A minibinder for 6-carboxy-5,6,7,8-tetrahydropterin synthase

The target is 6-carboxy-5,6,7,8-tetrahydropterin synthase from a Deltaproteobacteria bacterium.

Target sequence: MFTVYKERIFSAAHQVLEPDGTLEPVHGHNWRLKVHVSARGLDQRAMVIDFHHLDRVMTEVLSPFEGRLLNDVPPFHDTSPTAENVARHLFETIARRIDDDRVRVRRVELWETEDACAIFERPPSGIES

Starting binder sequence: GKRKSEVHVVRLGDKPVVVRYPKKPNLTIPVTIQIGGIIVYEAPGTKKPIDKKELEELLKKLKEKYKDKKKLTEEDIEEIVKELKDFIKSQ

Computed backbone of the complex, before any changes:
């Protein structure tokens, strides 16, 4: 099985609940997104996925969040924008654009800071190509 | 929810920079500047709203000025704070 990845940085702020049920102050981060894509076989160009295509998808998915307070952007006006929830949302949104019978998004890593990361992933699919 | 403030986030060098201010004149919602997760300026709300377009233009200029900086020096941070503070006070 082959796995490739791309990284992108996007700047956004978020506000999440404190343990006492109050909102913490707004915090801004340079979030680092790493998207892992896997396939059991390569395509006719000997690739898992074209890196330029993956990059374009990541850019389009991230553009609503860039420079914004995440709490103001769907779905995070209704769901708390924790690193875990953001990572899951980005995984699902990118996977809807990329996944096919051969190619699957396997894992999203979302770094809030240089040393704090939320990961959303699924095990390799049994689908063969 | 109902949010009464604007928030702008930009990357300058290695730092996220956040400017938060009330959408309408409001004496209880502060104007804040945060750099690298640290509040570096906080002022009481203003009688006049901050001009969103002018702030966006300033942030665009700052992005261009620091586009090739991998890491901000302390002098860079002081300059950024001064420019943002001066802008807020000019409103």
């Amino acid at each position: 099985m082959f796995t490739v990845y791309k990284e992108r940085i996007f700047s956004a702020a978020h506000q999440v609940l404190e343990p006492d049920g109050t909102l913490e102050p707004v915090h801004g981060h340079n979030w680092r997104l790493k998207v892992h894509v896997s396939a059991r076989g390569l395509d006719q160009r000997a690739m898992v996925i074209d890196f330029h295509h993956l990059d374009r998808v990541m850019t389009e998915v991230l553009s609503p969040f860039e420079g914004r307070l995440l709490n103001d952007v769907p779905p995070f006006h209704d769901t708390s924008p924790t690193a875990e929830n953001v990572a899951r949302h980005l995984f699902e949104t990118i996977a809807r654009r990329i996944d096919d019978d051969r190619v699957r998004v396997r894992r999203v890593e979302l770094w809030e800071t240089e040393d704090a990361c939320a990961i959303f992933e699924r095990p390799p699919s049994g689908i063969e190509s | 929810g109902k949010r009464k403030s604007e928030v702008h986030v930009v990357r300058l060098g290695d730092k996220p920079v956040v400017v938060r201010y009330p959408k309408k004149p409001n004496l209880t919602i502060p104007v804040t500047i945060q750099i690298g997760g640290i509040i570096v300026y906080e002022a009481p709300g203003t009688k006049k709203p901050i001009d969103k377009k002018e702030l966006e233009e300033l942030l665009k200029k700052l992005k261009e000025k620091y586009k090739d900086k991998k890491k901000l020096t302390e002098e860079d941070i002081e300059e950024i704070v001064k420019e943002l503070k001066d802008f807020i006070k000019s409103q």

None of these binders has been made or tested, so every structure and every effect on binding is a prediction.

The first mutant, R3Q+H8F, is predicted to be harmless. Binder R3, in a loop, lies against target D72 and forms a salt bridge with it. Glutamine keeps the contact but gives up the charge pairing, while position 8 only grazes target G67 as either histidine or phenylalanine. The salt bridge therefore seems to contribute little. The starting design remains the parent sequence.

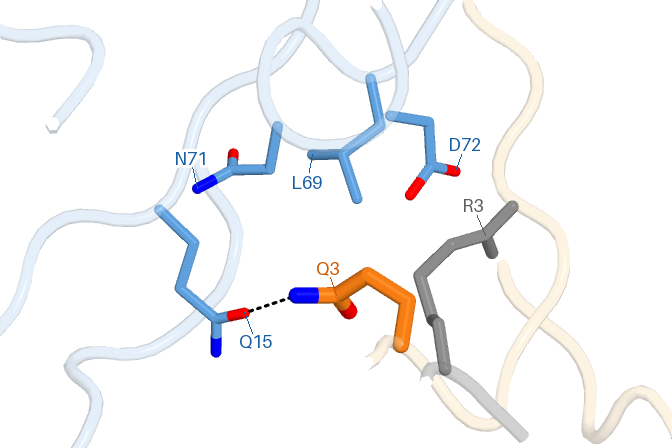
R3Q near target Q15, L69, N71 and D72, with the old side chain in gray, the new one in orange and target residues in blue. Only one of the repeated predictions is pictured each time, with dashes for its possible hydrogen bonds; the text follows the consensus of the predictions, so the two can differ.

R11G is superior by the score. In the binder's first strand, R11 rests on target I9 and N30. Glycine loses both contacts but makes a backbone hydrogen bond to target S11, and elsewhere binder R3 stops packing against target D72. Removing the long side chain may let the binder's strand settle closer to the target's. This mutant becomes the parent sequence.

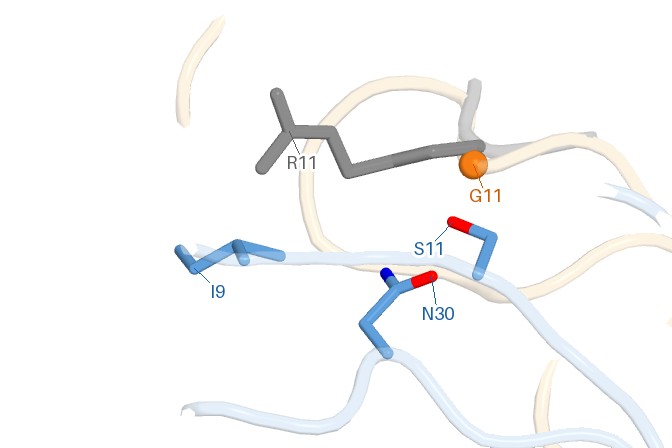
R11G with target I9, S11 and N30.

R3L is predicted to make no real difference. In the new parent sequence, R3 leans on target L69 while retaining its salt bridge to target D72. Leucine preserves only the L69 contact, which suits a nonpolar side chain, and again the charge appears dispensable. The substitution is not kept.

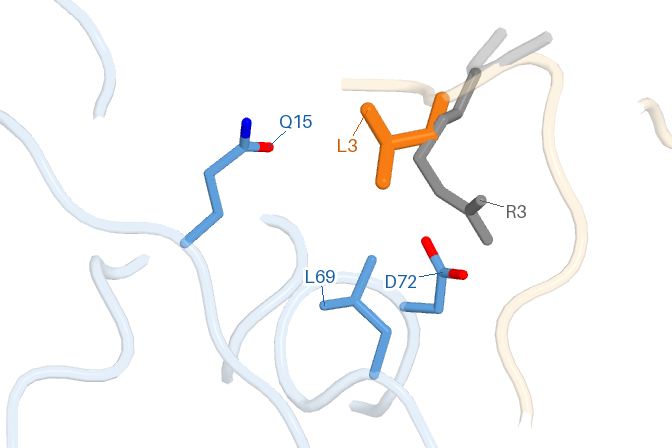
R3L with target Q15, L69 and D72.

The double substitution R3E+D14N also scores level with the parent sequence. Glutamate gives up the packing on target L69 and puts a negative charge close to target D72, which would ordinarily be repulsive. Perhaps the binder's loop is exposed enough for water to screen it. Position 14, in another loop, only brushes target N30 before and after. Neither change is retained.

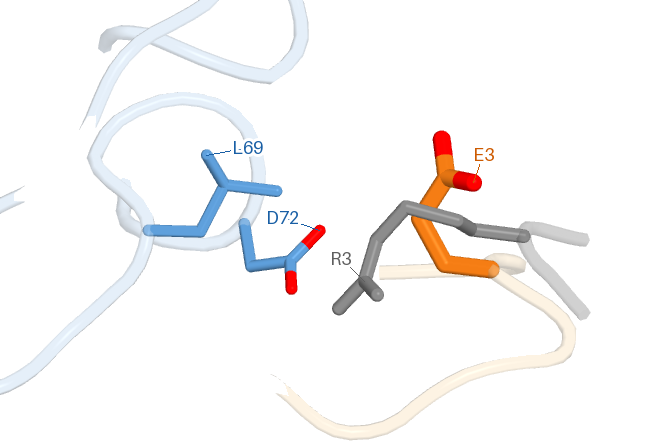
R3E with target L69 and D72.

V10D+G11K+V18F is predicted to be very harmful, and no reliable bound structure emerges. In the parent sequence, G11 hydrogen-bonds through its backbone to target S11, V10 lightly touches that same residue, and V18, in the second strand, skims target V26 and G28. Two new charges and a bulky ring could disturb these strands or their approach to the target, but their effects cannot be separated.

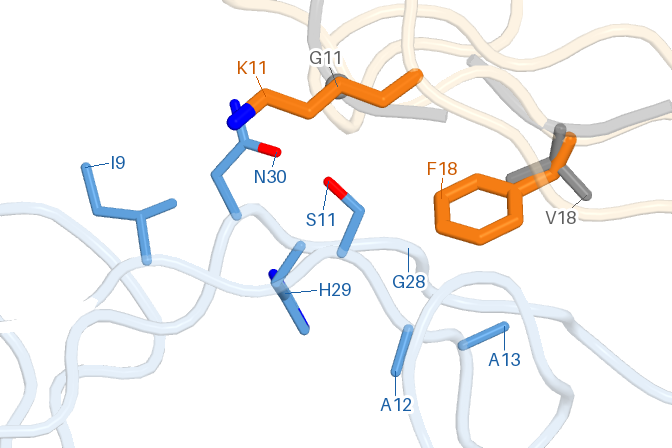
V18F and G11K with target I9, S11, A12, A13, G28, H29 and N30.

By the score, V9R+G11R+P16A is far inferior, and its placement on the target is uncertain. Binder V9 normally nestles against target S11, A12, A13 and G67 and shares a backbone hydrogen bond with G67. P16, in the second strand, covers target G28, H29 and N30. G11R removes the backbone-bonding glycine, but the starting design docked with arginine there, so suspicion falls more on the other two substitutions. The parent sequence stands.

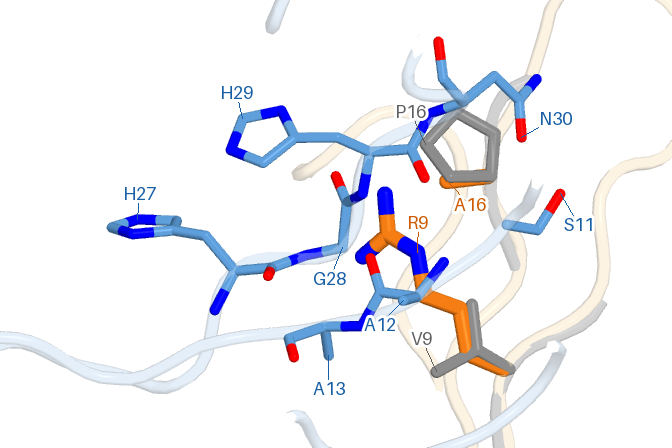
V9R and P16A, overlaid on the parent sequence's pose, with target S11, A12, A13, H27, G28, H29 and N30.

A large loss is predicted for V7W+G13M. Valine 7, in the binder's first strand, sits on target L69, and tryptophan reaches both L69 and target V26. At loop position 13, a faint touch on target N30 becomes a backbone hydrogen bond. These added contacts do not explain the loss. The large ring or the removal of a flexible glycine might strain the binder, and both substitutions are dropped.

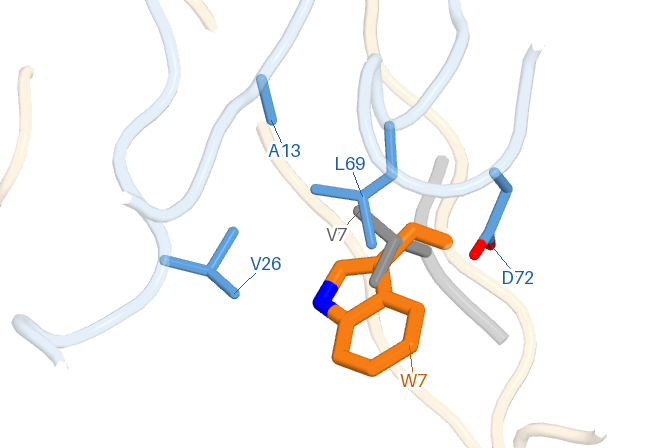
V7W with target A13, V26, L69 and D72.

R3F is predicted to be harmless. Phenylalanine keeps arginine's contact with target L69 and trades the salt bridge to target D72 for packing against target N71. The site evidently has room for an aromatic ring but offers no clear reward for it, so R3 stays.

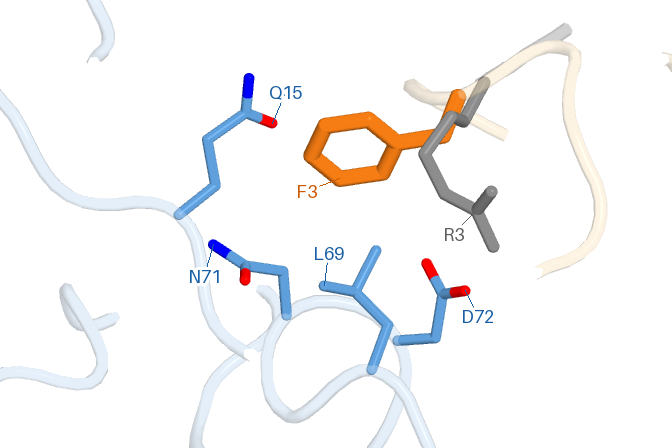
R3F with target Q15, L69, N71 and D72.

The mutant R20E+V81A is predicted to be helpful. Position 20, in the binder's second strand, makes only glancing contact with target V26 as arginine or glutamate. Position 81, in the second helix, has no lasting contact with the target in either form. The contacts do not account for the gain, and neither substitution can be credited alone. Both enter the parent sequence.

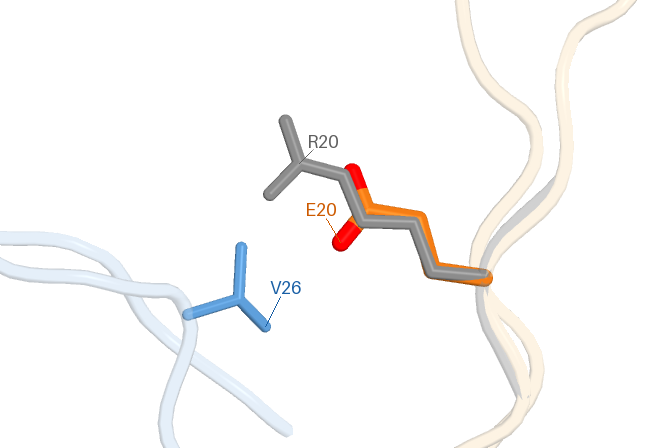
R20E beside target V26.

L27P+E78K leaves the score essentially unchanged. Binder position 27 is in a loop and position 78 is in the second helix, and neither engages the target consistently before or after. That may be why a more rigid backbone and a reversed charge are tolerated. The pair is not carried forward.

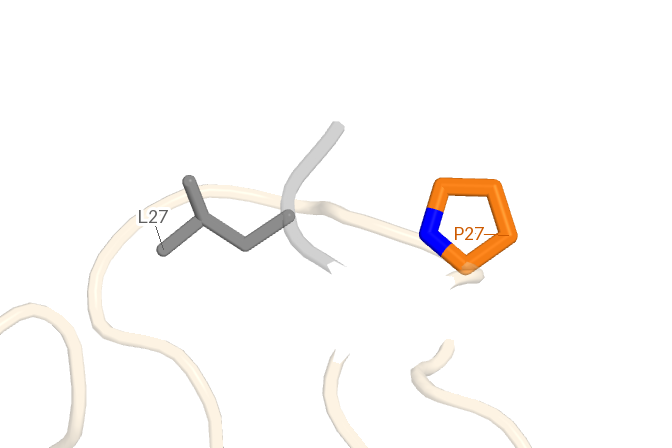
L27P, with the earlier binder overlaid on the new pose and no target residue near enough to draw.

R3K+V9Q is predicted to be severely harmful, leaving no dependable model of the complex. In the current parent sequence, R3 hydrogen-bonds to target Q15 and rests on target L69. Lysine is a conservative replacement at a position that has accepted much greater changes. V9Q is the likelier cause, since it puts a longer, polar side chain where valine fits against target S11, A12, A13 and G67.

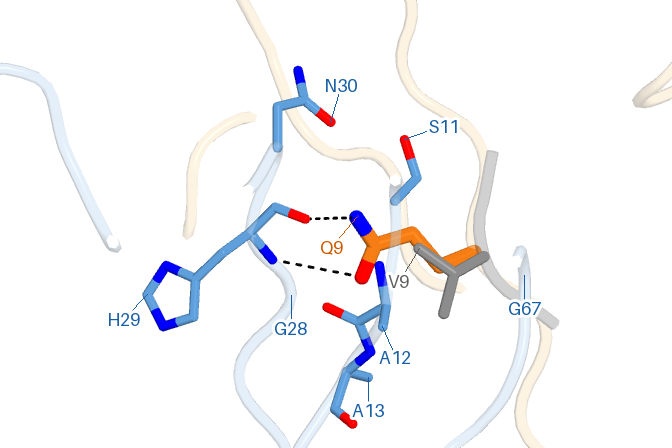
V9Q with target S11, A12, A13, G28, H29, N30 and G67.

No meaningful change is predicted for I38T+A43L+E75K. Positions 38 and 43 lie in the binder's fourth strand and position 75 in its second helix. None holds a stable contact with the target in either design, consistent with their tolerance of changes in polarity, size and charge. The parent sequence is kept.

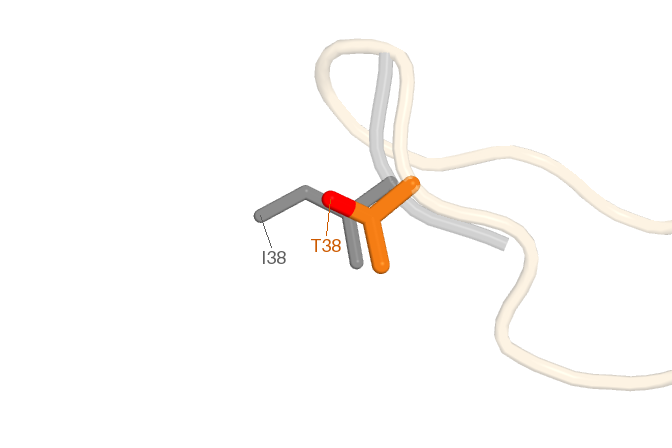
I38T, with no target residue near enough to draw.

R3H+P16K is much inferior by the score, and the binder has no well-defined position on the target. R3H removes the arginine that contacts target Q15 and L69, though position 3 has been permissive so far. P16K replaces a compact ring lying on target G28, H29 and N30 with a long, charged chain. Losing proline's close fit and backbone restraint is the more plausible explanation.

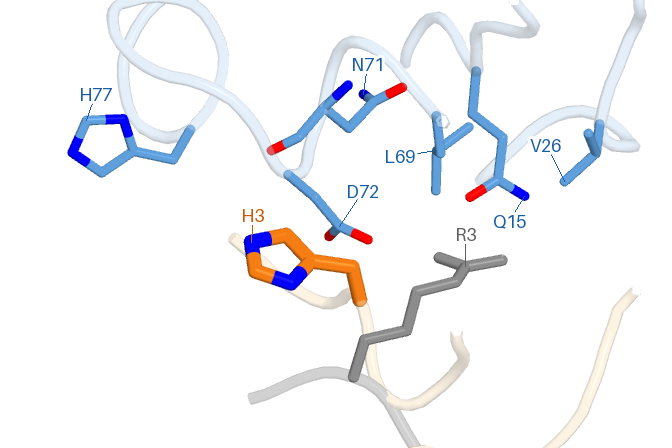
R3H with target Q15, V26, L69, N71, D72 and H77.

The substitutions V9T+G13D are predicted to be strongly harmful. Threonine retains valine's backbone hydrogen bond to target G67 and its packing on G67 and A12, but loses target S11 and A13. Position 13 still only grazes target N30. Threonine is close to valine in shape, so the result may reflect a need for a fully nonpolar side chain, although the loss of the loop glycine could equally be responsible. The mutant is set aside.

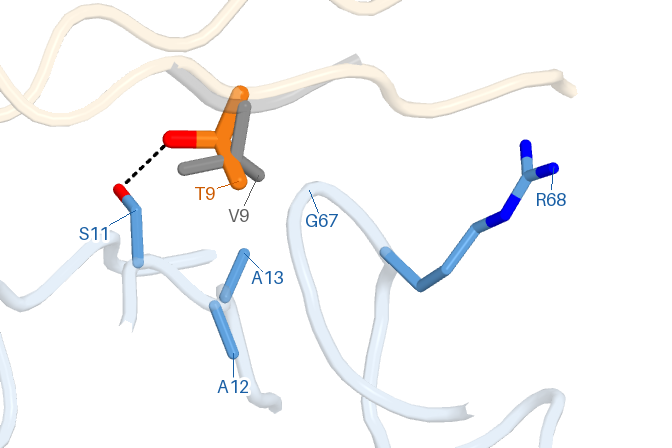
V9T with target S11, A12, A13, G67 and R68.

R3H+A43K+E56K is superior by the score. Histidine stays against target L69 but lacks arginine's hydrogen bond to target Q15. Positions 43 and 56, in the binder's fourth strand and first helix, have no persistent target contact before or after. No new contact explains the improvement, and it cannot be assigned to one substitution. It does strengthen the case against P16K in the earlier R3H mutant. All three substitutions join the parent sequence.

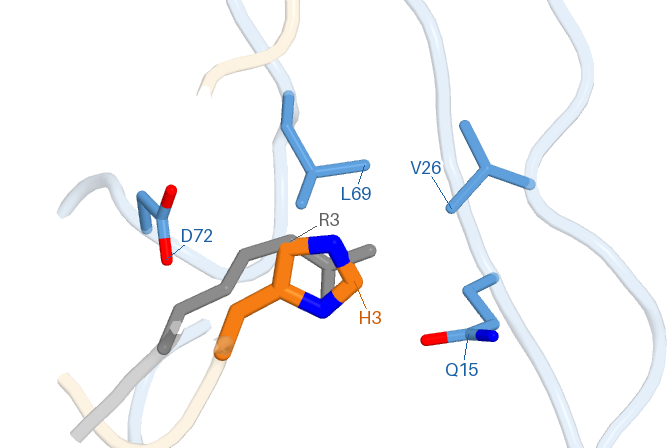
R3H with target Q15, V26, L69 and D72.

For V10N+P16Y+V18N, the prediction is a large loss, with no trustworthy docking arrangement. Tyrosine is much bulkier than the proline that fits against target G28, H29 and N30. V10 barely reaches target S11, and V18 barely reaches target V26 and G28, but asparagine favors strands less than valine does and may weaken the binder's sheet. Any of the three could contribute, and none is kept.

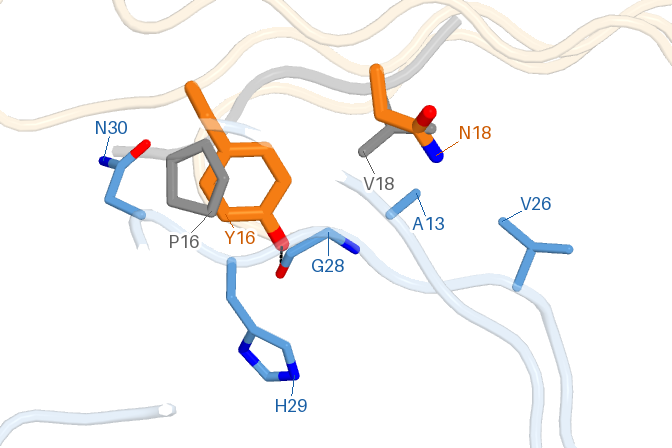
P16Y and V18N with target A13, V26, G28, H29 and N30.

The single substitution Q34M is predicted to be harmful. Q34, in the binder's third strand, hydrogen-bonds to the backbone of target V26. Methionine is similar in length but lacks the amide, and it only brushes V26. Binder H3 gains a hydrogen bond to target Q15, which apparently does not compensate. The glutamine's bond seems worth preserving, and Q34 stays.

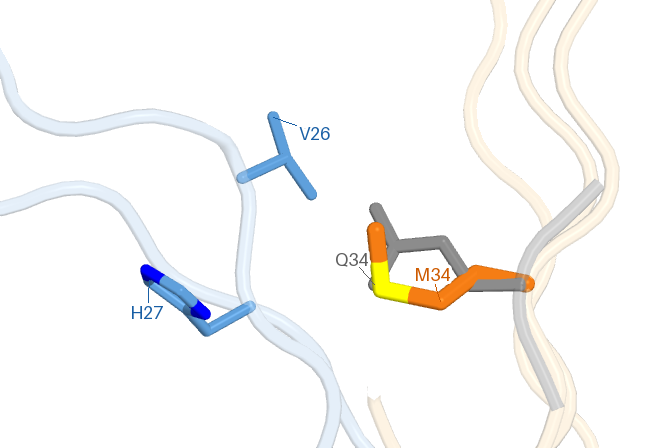
Q34M with target V26 and H27.

G11I+P16V scores far below the parent sequence and yields no convincing bound model. Both substitutions introduce branched side chains, one where glycine's backbone bonds to target S11 and one where proline lies on target G28, H29 and N30. Crowding at either site is plausible. Even small nonpolar residues at position 16 have appeared only in inferior mutants, though always alongside other changes.

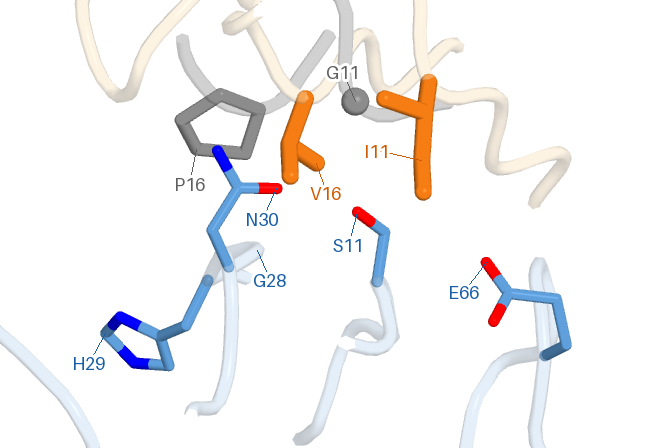
P16V and G11I with target S11, G28, H29, N30 and E66.

H3Y+V7A+K23F is predicted to be highly harmful, and its binding mode is unresolved. H3 and V7 both rest on target L69, whereas loop residue K23 has no regular target contact. Since position 3 accepted phenylalanine earlier, reduced coverage of L69 by alanine is a reasonable suspect, although the two aromatic substitutions are not cleared. The parent sequence is unchanged.

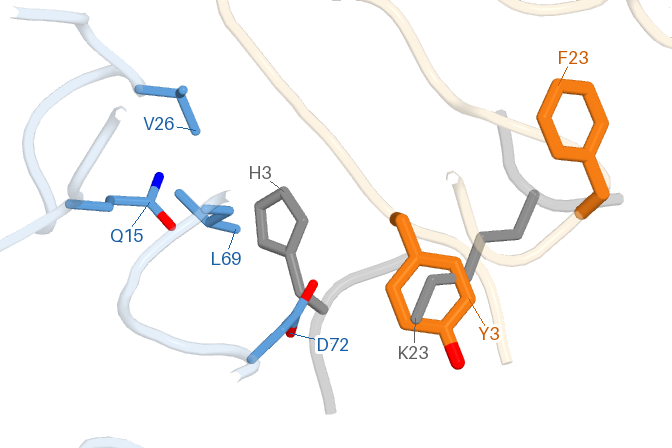
H3Y and K23F, overlaid on the parent sequence's pose, with target Q15, V26, L69 and D72.

The best design overall is R3H+R11G+R20E+A43K+E56K+V81A. It is far superior to the starting binder by the score, and its interface is modelled with confidence.

Final binder sequence: GKHKSEVHVVGLGDKPVVVEYPKKPNLTIPVTIQIGGIIVYEKPGTKKPIDKKELKELLKKLKEKYKDKKKLTEEDIEEIAKELKDFIKSQ

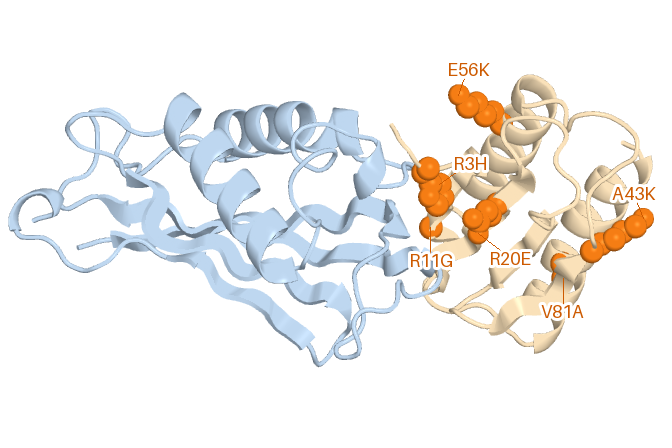
The final complex, with the target in pale blue, the binder in pale orange and side chains that differ from the start as orange spheres.

Against this target, the predictions favor compact side chains and hydrogen bonds to the backbone. Binder V9 supplies a small nonpolar group against target S11, A12, A13 and G67, along with a backbone bond to G67. V7 covers target L69, and P16 fits against target G28, H29 and N30. Position 11 does best as glycine, with its backbone bonded to target S11, and position 34 prefers an amide that can bond to the backbone of target V26. These last two preferences rest on single substitutions, while the others are inferred from combined ones. Position 3, a histidine on target L69 in the final design, accepts varied side chains and does not appear to need a salt bridge to target D72.

The predictions argue against polar or long side chains at position 9, a much larger or smaller residue at position 7, and any replacement of P16. Binder V10, G13 and V18 are also safer left alone despite their slight contacts, because every mutant that changed one of them was far inferior by the score.